A phenylalanine on a loop of the target, a SUKH-3 domain-containing protein from Coprococcus, nestles against helices 1 and 2 of a 90-residue minibinder. Binder helices 2 and 4 also meet the neighboring loop residues and a methionine near the target's C-terminus. All structures and outcomes here are computed predictions, untested by experiment.

Target sequence: MNANTKERLIDAGWSLERQIDVDEVIDTLNSRGFLLTDKNIFFLKQYGLLEFELENRNEIFKDIVHKNFNPLKAIGKNLYKESLEYLEDEYDIEGINTVIPIGENDNGNMLILCTGDNVFYGYTDGCLVKYGNTIEEMLDCVIGENIMPEYID

Starting binder: MSELQKILIELYREVMAAKSPSKGEMYLYKALKEHNETIGQELTEEEKEEIREELGISEEELERFLKGLKQFKEQFDEYMERKEEKEEEN

Co-folded model of the target and the binder:
């Protein structure tokens, strides 16, 4: 994990020993039809509920961008498991049917999703990107902006 | 107009109309996937002026766009190199 990624995490309240209570998050996600794996729960206990106000590195998009790992914000009032089932039809991706919403990117315009194995994606209206196959890759992509995401299309 | 000028004019319009940074980046990615070598070429000051007139934008606006496109191209080129290296290791 790159030094600037770690710096941004620490500034948001992260530590290697961070463990938050995720019972409410799990219960709410379950009530919306989402099933969490042990890997998903591990991520949420350490990184869940973190929020970030980050300046984008690229001059074209140089603005403060809000990002969060808050599943309750990601689901809002209307997001249920069935709301994401069409992704199976749209994309031939292993495990896409297991995705759960874990947060938001782009000031809430983009969902952050992960599969049961913690493969991370970003999704908004017709734009699917892959952030990483591991927590560290996703953090370096989304928070550190050190790795370009894979644009799926 | 040159091929490069036409590509940049269309790309500017798509990127600036995008609803979010991630969508804008998708357009940059697609343009580089199709036109990487052309986008790497230099523009003359006259060509830049023609682009500014066509888009109705300031010198500062165009230079910011060109700088950001160059930054993104560097990331894209590194990404493509890493992807090719991994495929060769299979």
């Amino acid at each position: 994990m790159n030094a600037n990624t770690k710096e941004r995490l620490i500034d948001a309240g992260w530590s290697l020993e961070r463990q938050i209570d995720v019972d409410e998050v799990i219960d709410t996600l379950n009530s919306r039809g989402f099933l969490l794996t042990d890997k998903n729960i591990f991520f949420l206990k350490q990184y869940g509920l973190l929020e970030f106000e980050l300046e984008n590195r690229n001059e074209i998009f140089k603005d403060i961008v809000h990002k969060n790992f808050n599943p309750l914000k990601a689901i809002g009032k209307n997001l249920y498991k069935e709301s994401l089932e069409y992704l199976e039809d749209e994309y031939d991706i292993e495990g896409i049917n297991t995705v759960i919403p874990i947060g938001e990117n782009d000031n809430g315009n983009m969902l952050i999703l992960c599969t049961g194995d913690n493969v991370f994606y970003g999704y908004t209206d017709g734009c699917l990107v892959k952030y990483g196959n591991t927590i560290e890759e996703m953090l370096d992509c989304v928070i550190g902006e050190n790795i370009m995401p894979e644009y799926i299309d | 107009m040159s091929e490069l000028q036409k590509i940049l004019i269309e790309l500017y319009r798509e990127v600036m109309a995008a609803k979010s940074p991630s969508k804008g980046e998708m357009y940059l990615y697609k343009a580089l996937k199709e036109h990487n070598e052309t986008i790497g070429q230099e523009l003359t000051e006259e060509e830049k002026e023609e682009i500014r007139e066509e888009l109705g934008i300031s010198e500062e606006e165009l230079e910011r766009f060109l700088k950001g496109l160059k930054q993104f191209k560097e990331q894209f080129d590194e990404y493509m190199e890493r992807k090719e290296e991994k495929e060769e290791e299979n």

Each candidate adds one mutation to the incumbent, the best design so far, which is initially the starting binder.

## Candidate 1: Y79W

The Y79W substitution is predicted to be neutral for affinity. Either ring on helix 4 rests against target M148, so the larger one seems to add little. Binder K33 gains a salt bridge to target D153, but the incumbent stays.

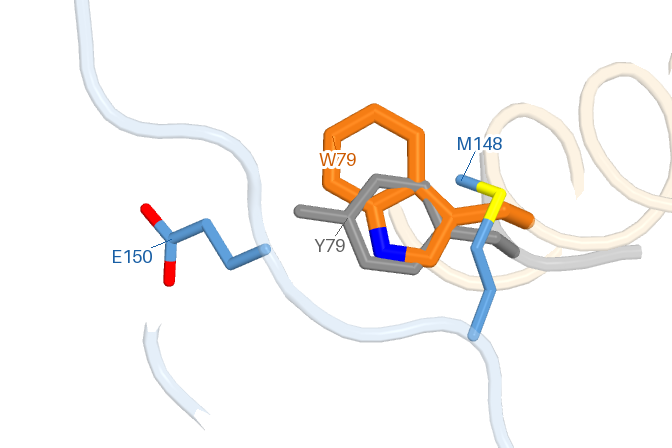
Y79W, with the old side chain in gray, the new one in orange, and target M148 and E150 in blue. Dashes in these pictures mark polar contacts in a single prediction; the discussion ignores those that don't recur across predictions.

## Candidate 2: Q71L

The modelled outcome of Q71L is essentially unchanged binding. On helix 4, leucine gives up glutamine's hydrogen bond to the backbone of target E59 and only grazes target R57 and N58. Binder L28 also loses its packing with target I60. Both losses appear tolerable, but Q71 stays.

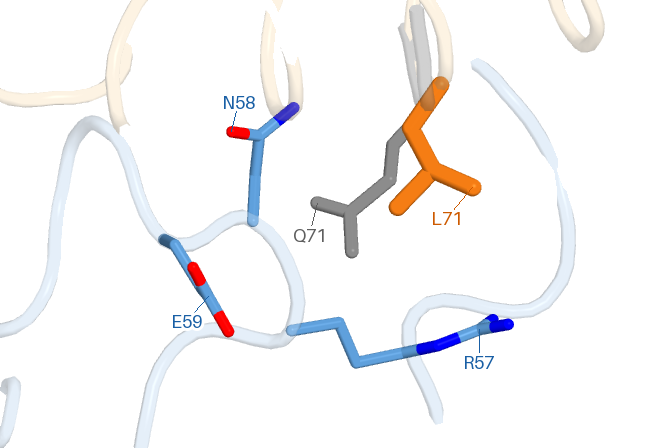
Q71L beside target R57, N58 and E59.

## Candidate 3: L28M

The calculation estimates that L28M leaves binding about the same. Leucine on helix 2 touches target I60 and F61, while methionine keeps only I60. A new contact between binder F72 and target Y151 may compensate. The incumbent stands.

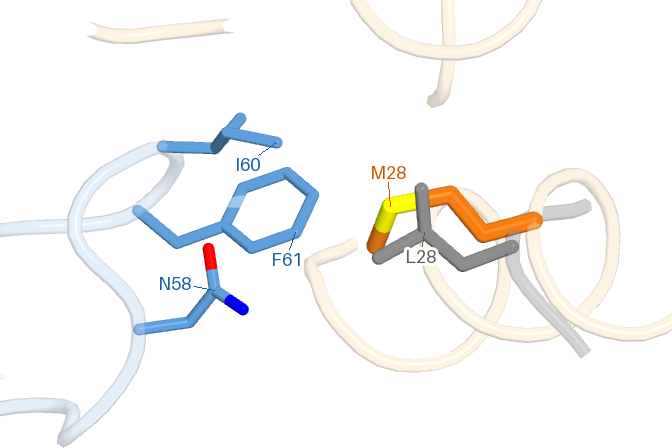
L28M with target N58, I60 and F61.

## Candidate 4: R64L

The prediction for R64L is probably no real difference in affinity. Arginine on helix 4 only brushes target E59 and I60. Leucine settles against E59, but a nonpolar group presumably gains little beside an acidic residue, and it is not kept.

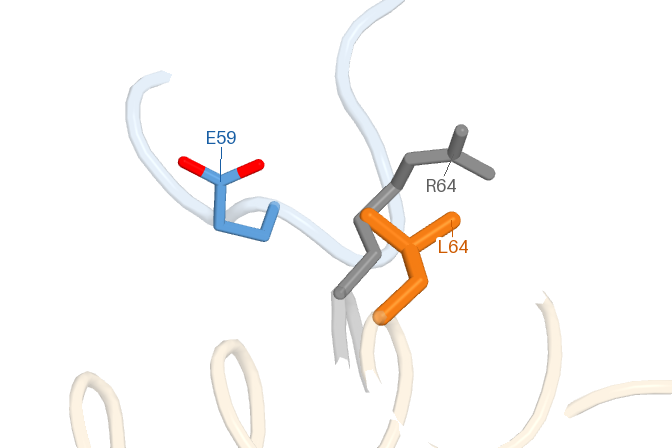
R64L next to target E59.

## Candidate 5: L28V

L28V is classed as affinity-reducing in the prediction and is dropped. Valine scarcely reaches target I60 and loses F61, suggesting that this position needs the length of leucine or methionine. Elsewhere, binder Y79 leaves target M148, while binder Q75 gains a hydrogen bond to the backbone of target E145.

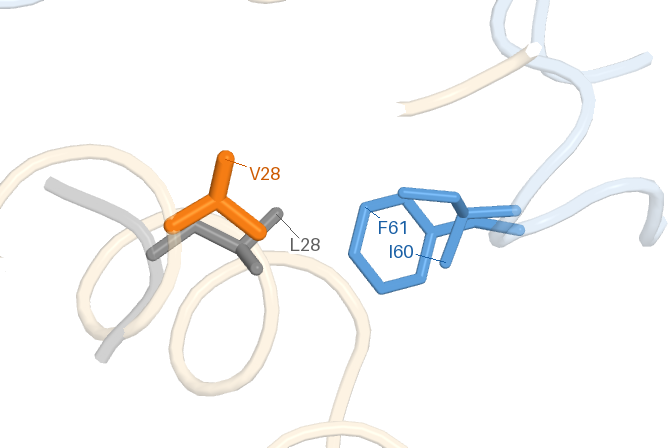
L28V with target I60 and F61.

## Candidate 6: F65L

For this binder, F65L is expected to be binding-neutral. Phenylalanine on helix 4 lies against target I60, which the smaller leucine merely skims. Close packing here seems dispensable, though the incumbent retains F65.

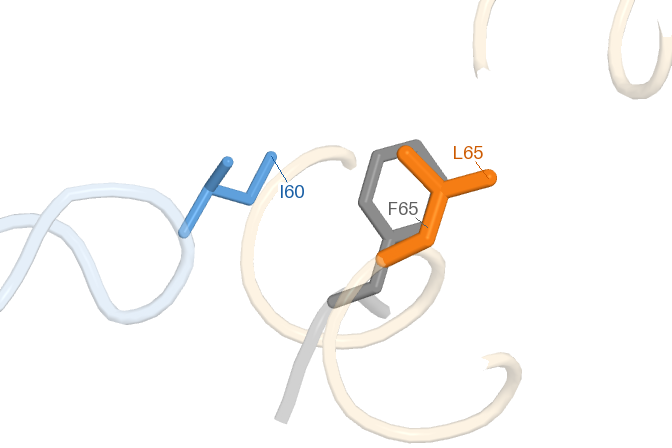
F65L beside target I60.

## Candidate 7: K67P

The K67P substitution has little effect on predicted affinity and is not kept. Lysine's packing and salt bridge with target E59 disappear, and proline, which usually strains a helix, finds no lasting target contact. A new hydrogen bond from binder Q71 to the backbone of target R57 may offset this loss on helix 4.

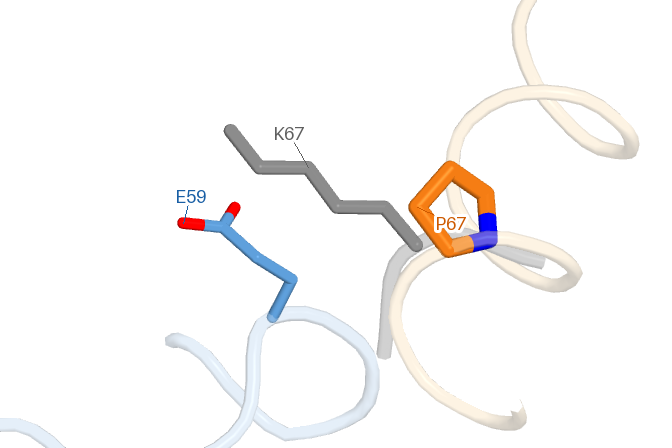
K67P near target E59.

## Candidate 8: F72L

The computed outcome of F72L is a loss in binding, so F72 stays. The ring on helix 4 meets target M148, whereas leucine leans on target N58. Binder Y79 also loses M148, and binder Q71 its bond to the target E59 backbone, although the K33 bridge to target D153 forms. The ring may help seat the whole helix.

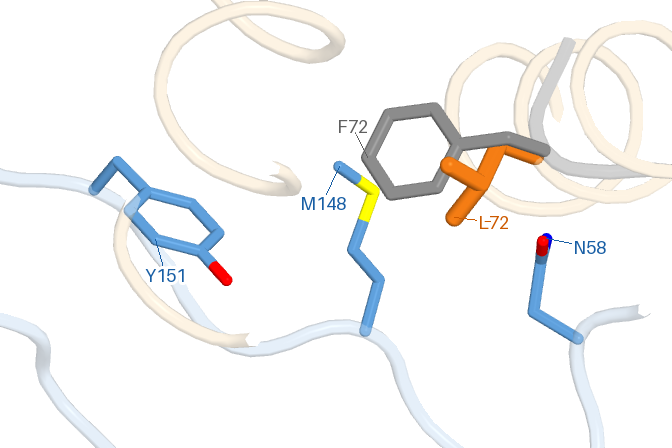
F72L among target N58, M148 and Y151.

## Candidate 9: Y29T

Modelling estimates that Y29T does not appreciably change binding. On helix 2, threonine keeps tyrosine's contact with target Y151 but loses M148, and binder K33 again pairs with target D153. A large ring seems optional here, and the incumbent is unchanged.

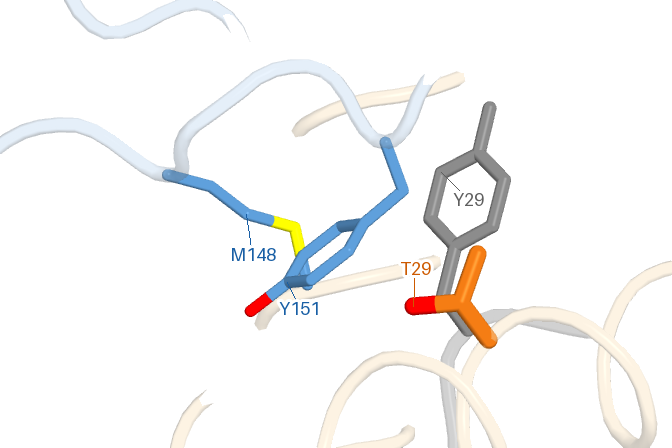
Y29T with target M148 and Y151.

## Candidate 10: E25Q

The prediction for E25Q is a probable gain in affinity, and this candidate becomes the incumbent. Glutamine on helix 2 keeps the contact with target F61 and the hydrogen bond to target Y151, though no longer the packing against Y151. Removing a negative charge plausibly suits this acidic site. Binder K33 also bridges to target D153, but that pairing has appeared before without a gain.

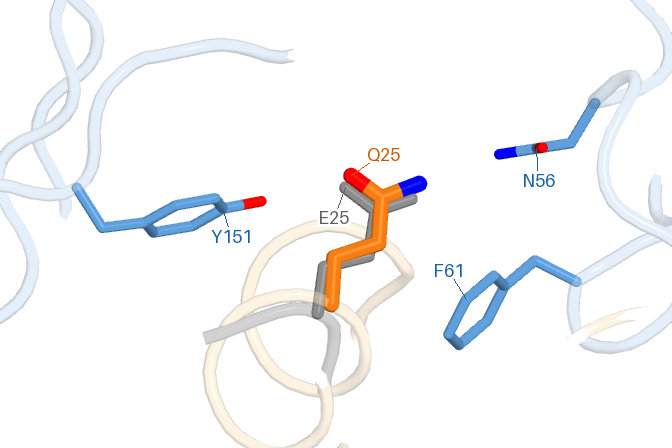
E25Q among target N56, F61 and Y151.

## Candidate 11: M26Y

M26Y is classed as neutral for predicted affinity and is not carried forward. Tyrosine on helix 2 covers target C127 and Y151 as methionine does, suggesting room for either. Binder S20 picks up target N109, while binder Q25 loses its hydrogen bond to Y151.

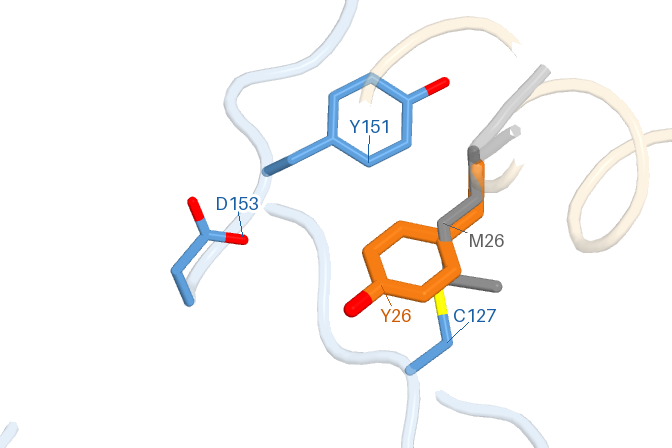
M26Y with target C127, Y151 and D153.

## Candidate 12: F72V

For this binder, F72V is predicted to hinder binding severely, and it is rejected. Phenylalanine's packing against target M148 gives way to glancing contact with M148 and N58. Binder Q71 gains a hydrogen bond to target N58, and binder Q25 loses its bond to target Y151. Together with F72L, this suggests that smaller aliphatic groups cannot replace a broad ring against the methionine.

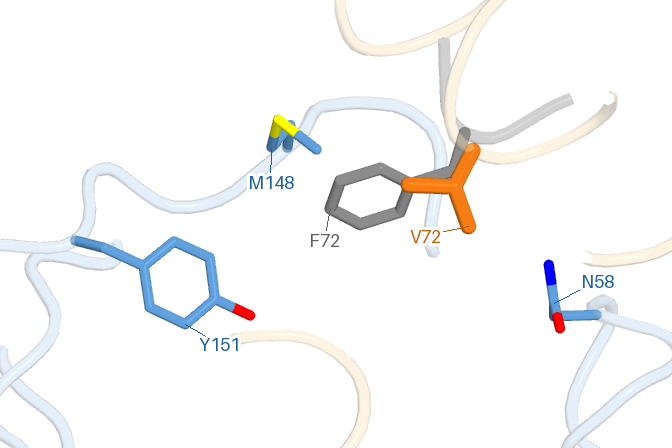
F72V among target N58, M148 and Y151.

## Candidate 13: P21I

The P21I substitution enhances predicted affinity and joins E25Q in the incumbent. Both residues touch target F61 from the start of helix 2. Binder S20 shifts its packing from target D106 to N109, and binder Q25 loses its hydrogen bond to target Y151. Isoleucine may offer F61 a better nonpolar fit, but the contacts alone do not explain the gain.

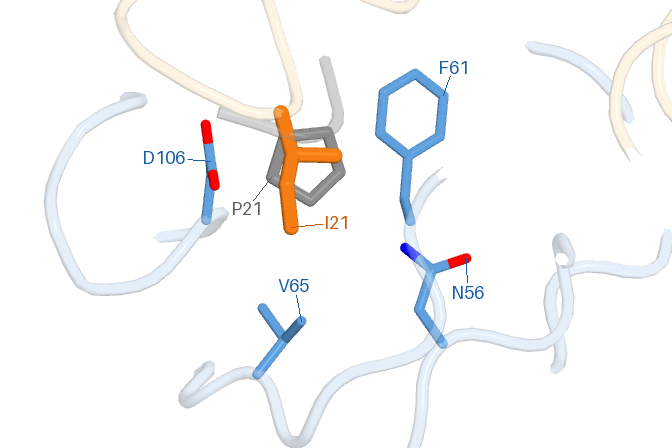
P21I with target N56, F61, V65 and D106.

## Candidate 14: R64Y

The modelled outcome of R64Y is weaker binding, so R64 stays. In this incumbent, arginine donates a hydrogen bond to the backbone of target E59. Tyrosine only grazes target E59 and I60, and binder K67 loses its salt bridge to E59. Since leucine is tolerated in the starting binder, the cost may reflect the ring's bulk or arginine's closer engagement here.

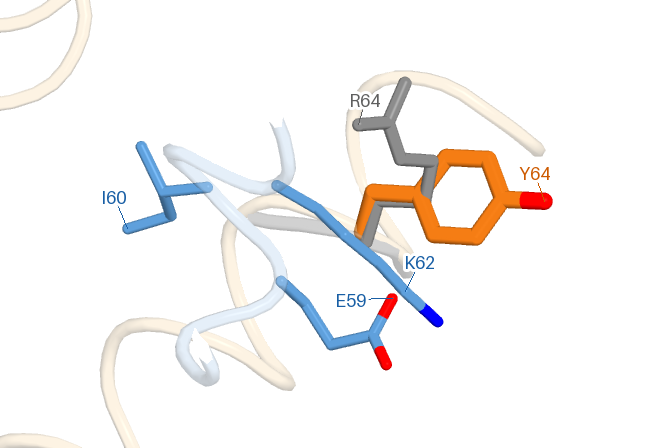
R64Y near target E59, I60 and K62.

## Candidate 15: F65Y

The calculation estimates that F65Y leaves binding much as it is. Either ring rests on target I60, and the added hydroxyl finds no evident partner on the target. The incumbent holds.

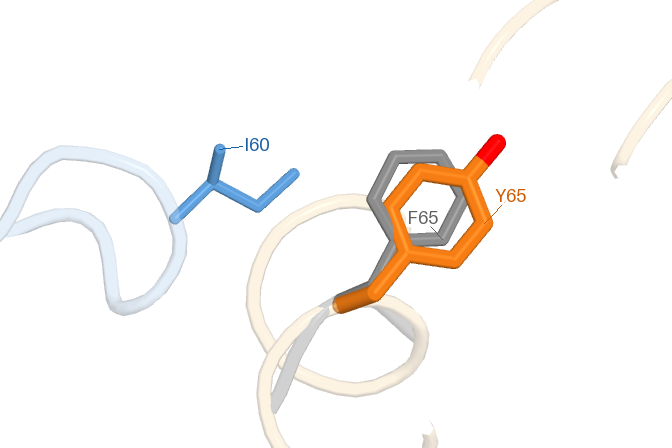
F65Y next to target I60.

## Candidate 16: K67R

The prediction for K67R is probably no real change in affinity, and K67 stays. Arginine preserves the positive charge, the packing and the salt bridge with target E59, consistent with an even exchange.

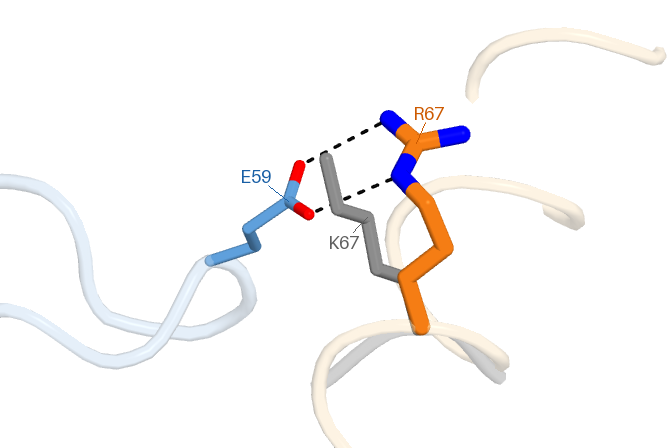
K67R beside target E59.

## The resulting design and what the target favors

The best design is P21I/E25Q, whose predicted binding is far better than that of the starting binder, with a confidently modelled interface.

Final binder: MSELQKILIELYREVMAAKSISKGQMYLYKALKEHNETIGQELTEEEKEEIREELGISEEELERFLKGLKQFKEQFDEYMERKEEKEEEN

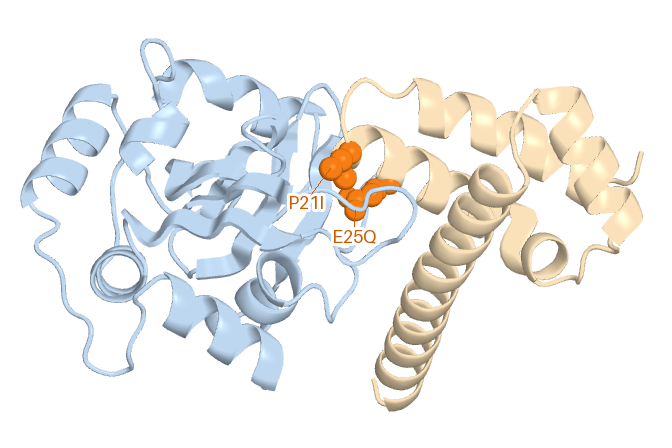
The final complex, with the target in pale blue, the binder in pale orange and the P21I/E25Q side chains as orange spheres.

The predictions favor uncharged packing around target I60 and F61: isoleucine at binder position 21, glutamine rather than glutamate at 25, and leucine or methionine at 28. They also favor phenylalanine at binder position 72, which meets target M148 alongside binder F76. Hydrogen bonds from binder S22, K23 and G68 to target D106, D125 and N58, respectively, support this interface, though no mutation tests them.

Binder positions 26, 29, 65, 67, 71 and 79 accept the replacements tried without improving, and an extra salt bridge or hydrogen bond is no reliable sign of progress. The changes predicted to weaken binding are shortening binder L28 to valine, replacing R64 with tyrosine beside target E59, and shrinking F72 to leucine or, above all, valine.